Designing a nanobody against a glycogen-binding domain

A tryptophan on one of the target's strands marks this binding site, with a leucine, an arginine and a loop proline nearby. The target is an AMP-activated protein kinase glycogen-binding domain-containing protein from the PVC group.

Target sequence: MKPLKQGKTKAAVEKSTRKTFLLTAAPGSEVYIAGTMNKWNPKQHKMKDTRNNGKYTITLMLPKGLYEYKFVVNGNWQVDPDCQNWVRNPMGTLNSIVNVD

Starting nanobody: QVQLVESGGGVVQPGRSLRLSCAASGSIFEILLMGWYRQAPGKQRELVASIETGSGITNYADSVKGRFTISRDNSKNTMYLQMNSLKPEDTAVYYCYAIAVLDPSSYVELAYSYWGQGTQVTVSS

Predicted complex (target, then binder):
């Protein structure tokens, strides 16, 4: 009698792609992205305004999938106004969603 | 489809007040967030103020805290921005913004963003 063996699970190998996030805000702001990609850490992924013109970017290598996130601007959390989708958690807090495909 | 119509912009002297209104209309199941963004010539768009309808959380840009107040009419899809102690640096086009769900069967998956056409606020002596 053959014991139940752990078969080869064909988990989809999700290719990571470069995903660039953009937020416009006042120059001189301190801007981060926080979300499911970094366990909602508001101090891990600082966005840069390299031209000091109020365009803050960060590029992350992300596996394909859905990510919830917000931007943190001078300690204040805000949605991405240019994302296509949002989700509301049971507390009524609204998060942006991006589909990395 | 959702339409956002702003009103209340104009030309005022420094230190004066204005009140912006934004009315949302159309086939709306639920508005999740409303807010104001502004853009001055040659500058990037920035958040001014927002309110999330479920949580009641408000957010203000640092440059307007203590001077501007966002509010909603609970019985209407209308939002207001009370702008006190206006400064020349507040001169910009102000855009109403909303996130709304149109179809109750897809509440958490299919929310969309909408922008108004903008209203000019000019603060000059």

Nothing here is measured in a lab: every structure and outcome is computed by prediction. Numbering is sequential along each chain rather than by an antibody scheme, and residues are the binder's unless marked as the target's. Each candidate alters the running best, initially the starting nanobody. Replacements come in groups, so explanations are inferences and no single replacement can take the credit or blame.

1. What does G54→R + Y107→R + Y112→D do? Predicted binding is much weaker, and no reliable pose emerges. G54 in CDR2 lies just against target R88 and G92, where an arginine could bring crowding and charge repulsion. In CDR3, Y107 has no lasting contact to lose and Y112 only grazes target W86.

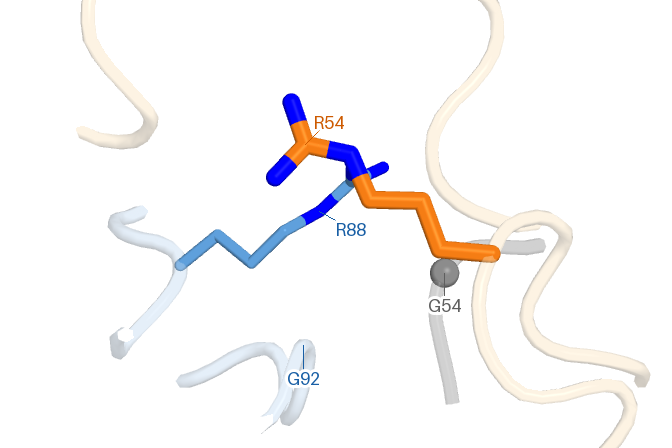
G54→R is overlaid on the earlier pose near target R88 and G92, with the old side chain gray, the new one orange and target residues blue. Each close-up shows one of several predicted models, with close polar atoms joined by dashes; the text counts only contacts that most of the models share.

2. How does E30→Q + I31→E + I99→F fare? It brings a large predicted loss and an uncertain pose. Glutamine removes the charge behind E30's salt bridge to target R88, and moving that charge to its CDR1 neighbor may not compensate. Phenylalanine may also be too broad where I99 of CDR3 rests on target W86 and L94.

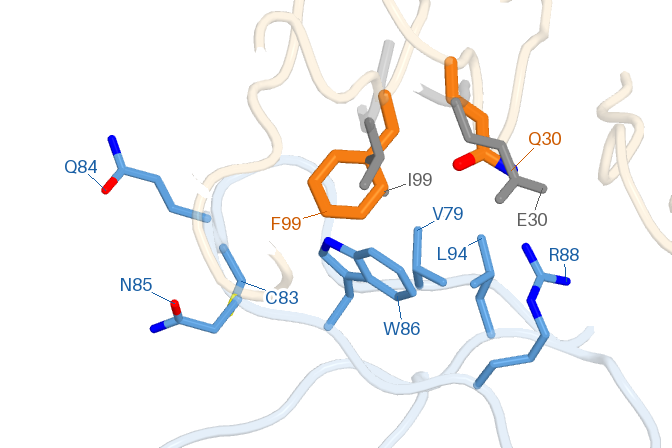
I99→F and E30→Q are shown with target W86, R88 and L94.

3. What follows from L32→F + L33→G + Y97→W? Predicted affinity decreases sharply, leaving no dependable pose. Both CDR1 leucines contact target L94, and L33 also meets target V79, a nonpolar contact glycine cannot supply. Tryptophan lacks the hydroxyl that probably links Y97 of CDR3 to the backbone of target P81.

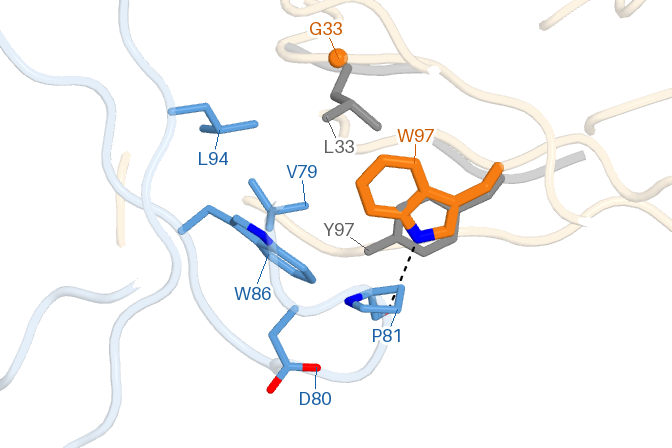
Y97→W and L33→G appear beside target V79, P81 and L94.

4. What happens with S55→L + I99→G + S113→T? The set is predicted to be severely damaging, and its placement is unclear. Glycine strips away the side chain covering target W86 and L94. The other replacements enlarge small residues already touching the target, S55 at target G92 and S113 at target W86.

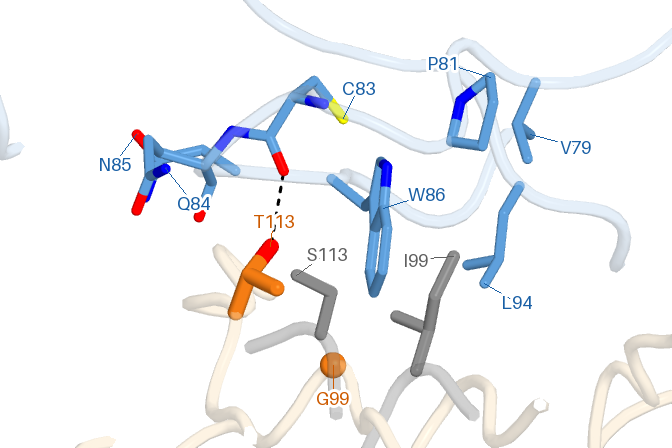
S113→T and I99→G are shown around target W86 and L94.

5. How does L33→S + E52→R + A111→I compare? Predicted binding is far weaker, with no trustworthy pose. E52 in CDR2 forms a salt bridge with target K70 and both hydrogen bonds to and leans on target L94, so arginine plausibly turns attraction into repulsion. Serine offers less nonpolar surface than L33, while isoleucine adds bulk against target W86.

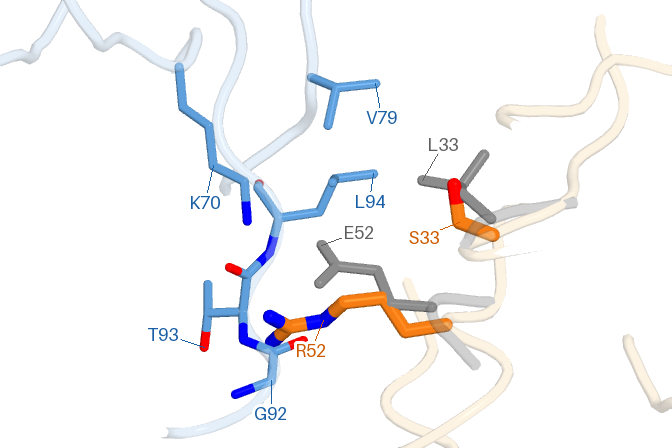
E52→R and L33→S are overlaid on the earlier pose near target K70, V79 and L94.

6. What comes of L33→M + G54→L + S113→L? A large predicted loss follows, without a settled pose. Methionine stays nonpolar but may fit target V79 and L94 less well. The new leucines may need more room than G54 has near target R88, or S113 against target W86.

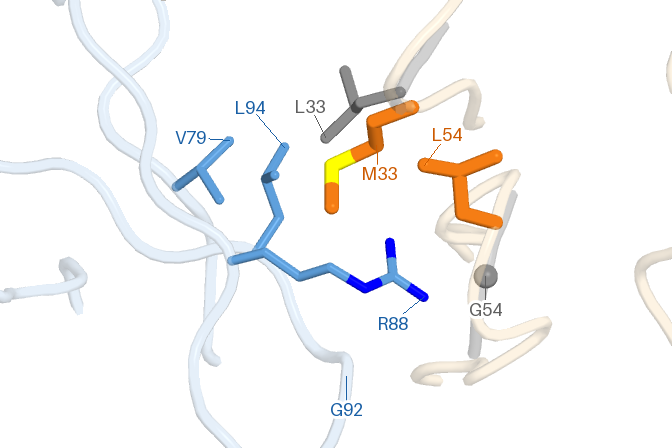
L33→M and G54→L appear with target V79, R88, G92 and L94.

7. Where does Y97→L + I99→M + Y112→F lead? Predicted affinity decreases steeply and the pose becomes unreliable. Leucine gives up Y97's ring and hydroxyl at target P81, and methionine changes the shape presented to target W86 and L94. Keeping these positions hydrophobic seems insufficient.

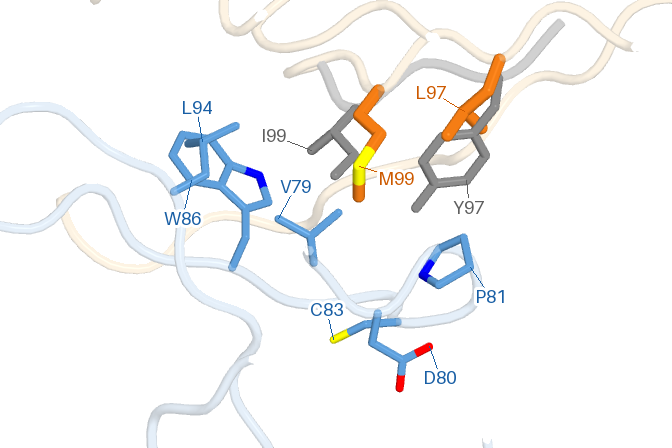
I99→M and Y97→L are shown near target P81, W86 and L94.

8. What is the effect of G54→Y + S55→R + Y97→R? It is predicted to be highly damaging, with no convincing pose. Two small CDR2 residues become large beside target G92. A flexible, charged arginine is also probably a poor substitute for a tyrosine ring resting on target P81.

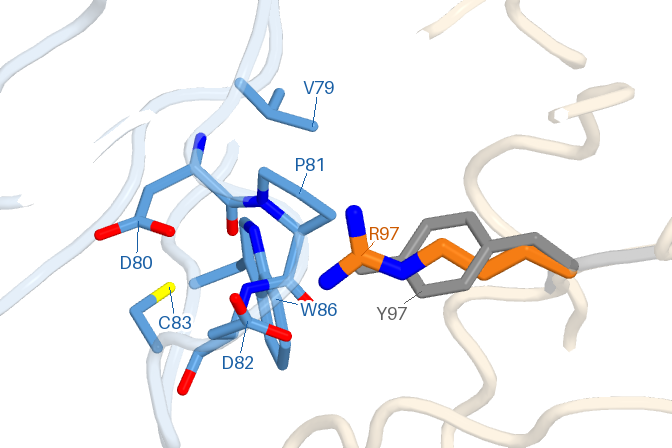
Y97→R is overlaid on the earlier pose beside target P81 and D82.

9. How does L32→Y + L33→V + S113→D perform? Predicted binding is much weaker and the arrangement uncertain. One leucine on target L94 grows and the other shortens, which may spoil their joint fit. Aspartate puts a charge against target W86, where shedding its water could be costly.

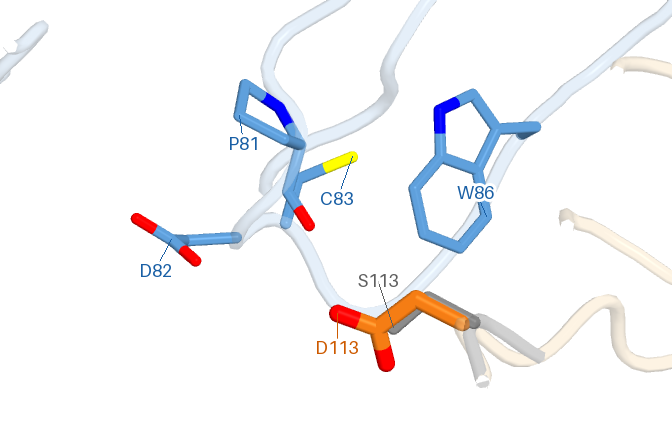
S113→D is overlaid on the earlier pose near target P81, D82 and W86.

10. What does T53→V + E109→V + L110→S change? Predicted affinity increases, and this candidate becomes the running best. Position 53 in CDR2 loses a faint contact with target R88. In CDR3, positions 109 and 110 stop brushing target N85, and V109 just reaches target W86. These marginal contacts do not explain the gain.

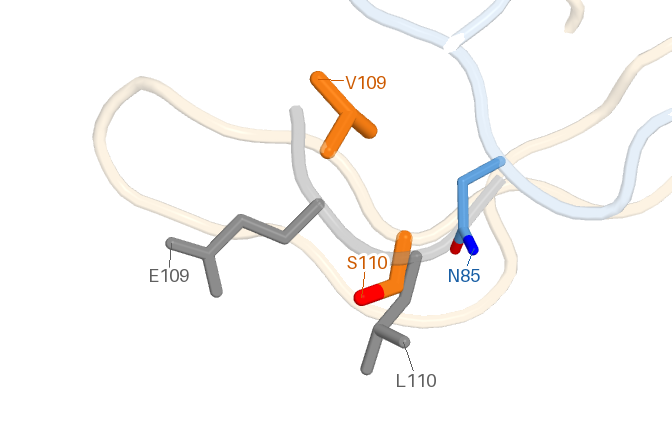
E109→V and L110→S are shown beside target N85.

11. What results from S106→R + S110→L + Y112→N? The set is predicted to be advantageous and is carried forward. Position 106 stays clear of the target, the restored L110 brushes target N85, and N112 grazes target W86 as tyrosine did. The unchanged A111 gains a backbone hydrogen bond to target N85, suggesting that CDR3 settles better along this strand.

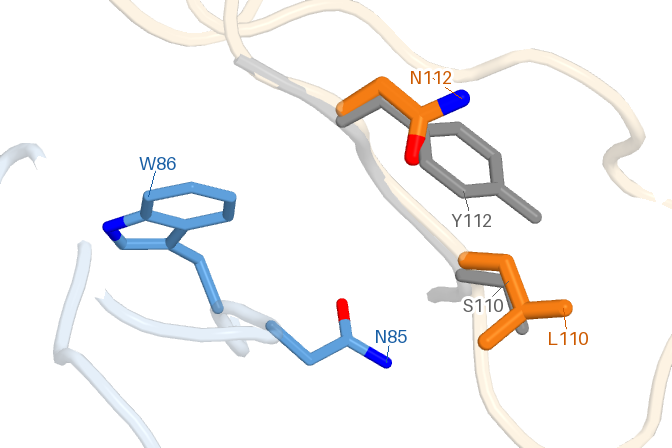
S110→L and Y112→N appear with target N85 and W86.

12. What about G54→E + L110→N + A111→Y? The result is a large predicted loss. E54 gains a salt bridge to target R88 and Y111 lies against target W86, V87 and L94, but the backbone bond from position 111 to target N85 disappears, as does the light contact at 110. The new contacts may come at the expense of the loop's fit.

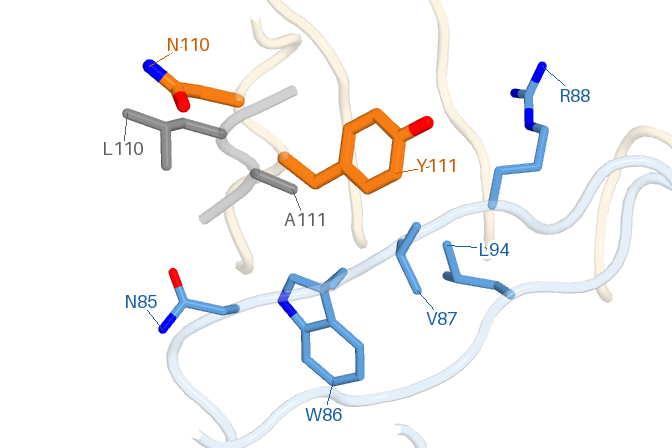
A111→Y and L110→N are shown with target N85, W86, V87 and L94.

13. How does S55→I + Y97→M + I99→L turn out? Predicted affinity decreases greatly. L99 still meets target W86 and I55 skims target M91, G92 and T93, but M97 loses the hydrogen bond to target P81 and most of the packing there. S113 picks up a bond to that proline's backbone. However, E52 stops packing against target L94, and N59 and Y60 lose hydrogen bonds to target W77 and N76, suggesting a wider shift.

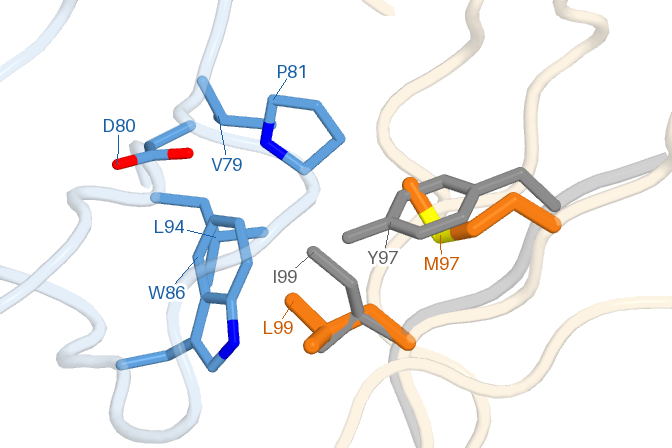
I99→L and Y97→M appear near target P81, W86 and L94.

14. What does V101→R + Y107→P + A111→P bring? It gives a predicted gain and becomes the running best. Positions 101 and 107 remain without lasting target contacts. P111 trades alanine's backbone bond to target N85 for packing against target W86, while L110 closes onto target N85. Proline's compact ring suits an aromatic surface, and the two prolines may also steady CDR3.

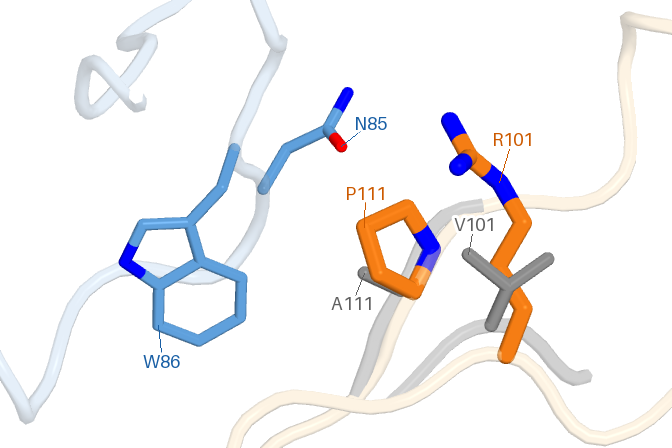
A111→P and V101→R are shown with target N85 and W86.

15. What happens with I31→L + E52→P + I99→K? Predicted binding is far weaker, and no firm pose remains. I31 only grazes target R88, but proline removes the acid that pairs with target K70 and may distort CDR2. Lysine brings charge to a nonpolar contact with target W86.

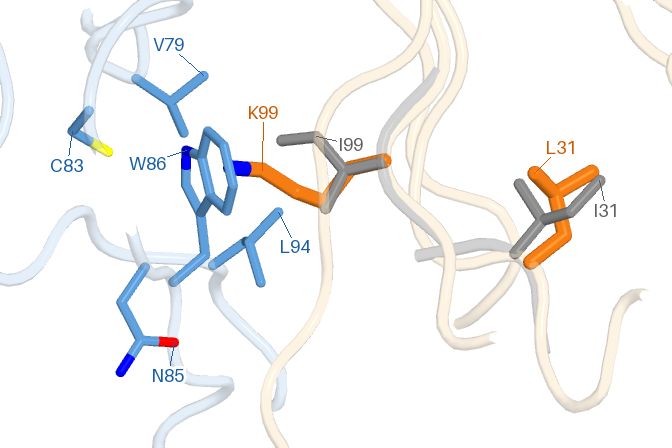
I99→K and I31→L are overlaid on the earlier pose near target W86 and L94.

16. How does L32→W + I99→W + N112→M fare? It is predicted to be severely damaging, with the pose left unresolved. L32, which now has a backbone hydrogen bond to target R88, already touches target L94, and I99 touches target W86. Two tryptophans could overfill this region, whereas N112 has little contact to lose.

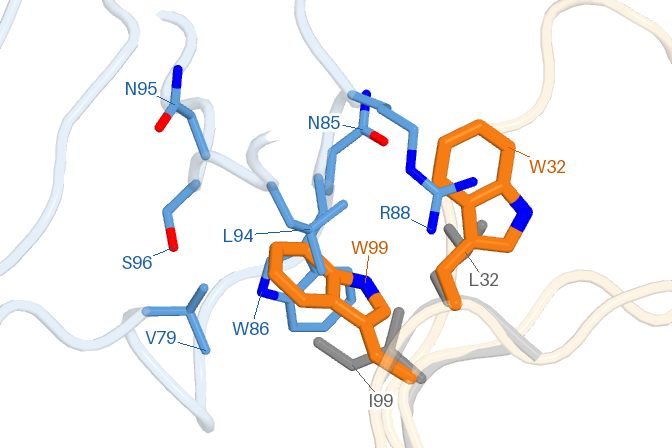
I99→W and L32→W are overlaid on the earlier pose among target W86, R88 and L94.

17. What follows from L32→E + V53→L + S55→T? Predicted affinity decreases sharply, without a credible pose. Glutamate places charge against nonpolar target L94. V53 by now also bonds to target R88 through its backbone, and enlarging both it and S55 may disturb that part of CDR2.

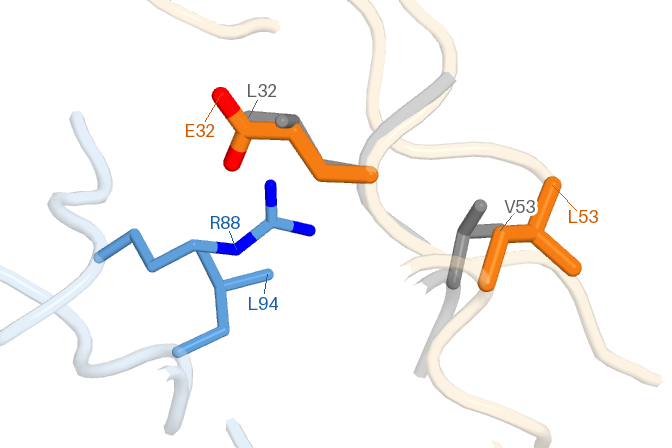
L32→E and V53→L are overlaid on the earlier pose beside target R88 and L94.

The best design overall is candidate 14, with a confidently modelled interface and much stronger predicted binding than the start. It carries T53→V + V101→R + S106→R + Y107→P + E109→V + A111→P + Y112→N, with L110 restored.

Final nanobody: QVQLVESGGGVVQPGRSLRLSCAASGSIFEILLMGWYRQAPGKQRELVASIEVGSGITNYADSVKGRFTISRDNSKNTMYLQMNSLKPEDTAVYYCYAIARLDPSRPVVLPNSYWGQGTQVTVSS

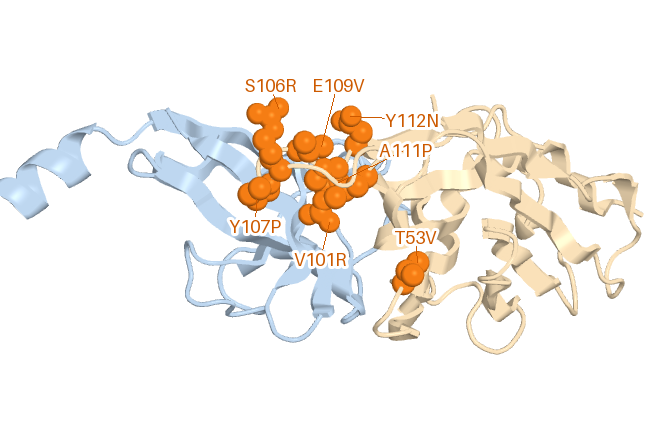
The whole final complex shows the target in pale blue, the binder in pale orange and side chains that differ from the start as orange spheres.

The predictions favor closely fitted nonpolar contacts: leucines at 32 and 33 on target L94 and V79, and I99 and P111 on target W86, with a small S113 alongside and L110 on target N85. Target P81 takes aromatic partners in Y37, W115 and Y97, the last also supplying a hydrogen bond.

Around these, the favored design keeps acidic E30 and E52 opposite target R88 and K70, and backbone bonds from L32 and V53 to target R88. Its framework, never varied, pairs R45 with target D82 and bonds to target N76 through Y60, D62 and K65.

The predicted gains come mostly from CDR3 replacements at or beyond the interface's edge. The predictions argue against enlarging G54, S55 or S113, removing the acids at 30 and 52, or reshaping L32, L33, Y97 and I99. Every candidate doing so has much weaker predicted binding, though always with other replacements sharing the blame.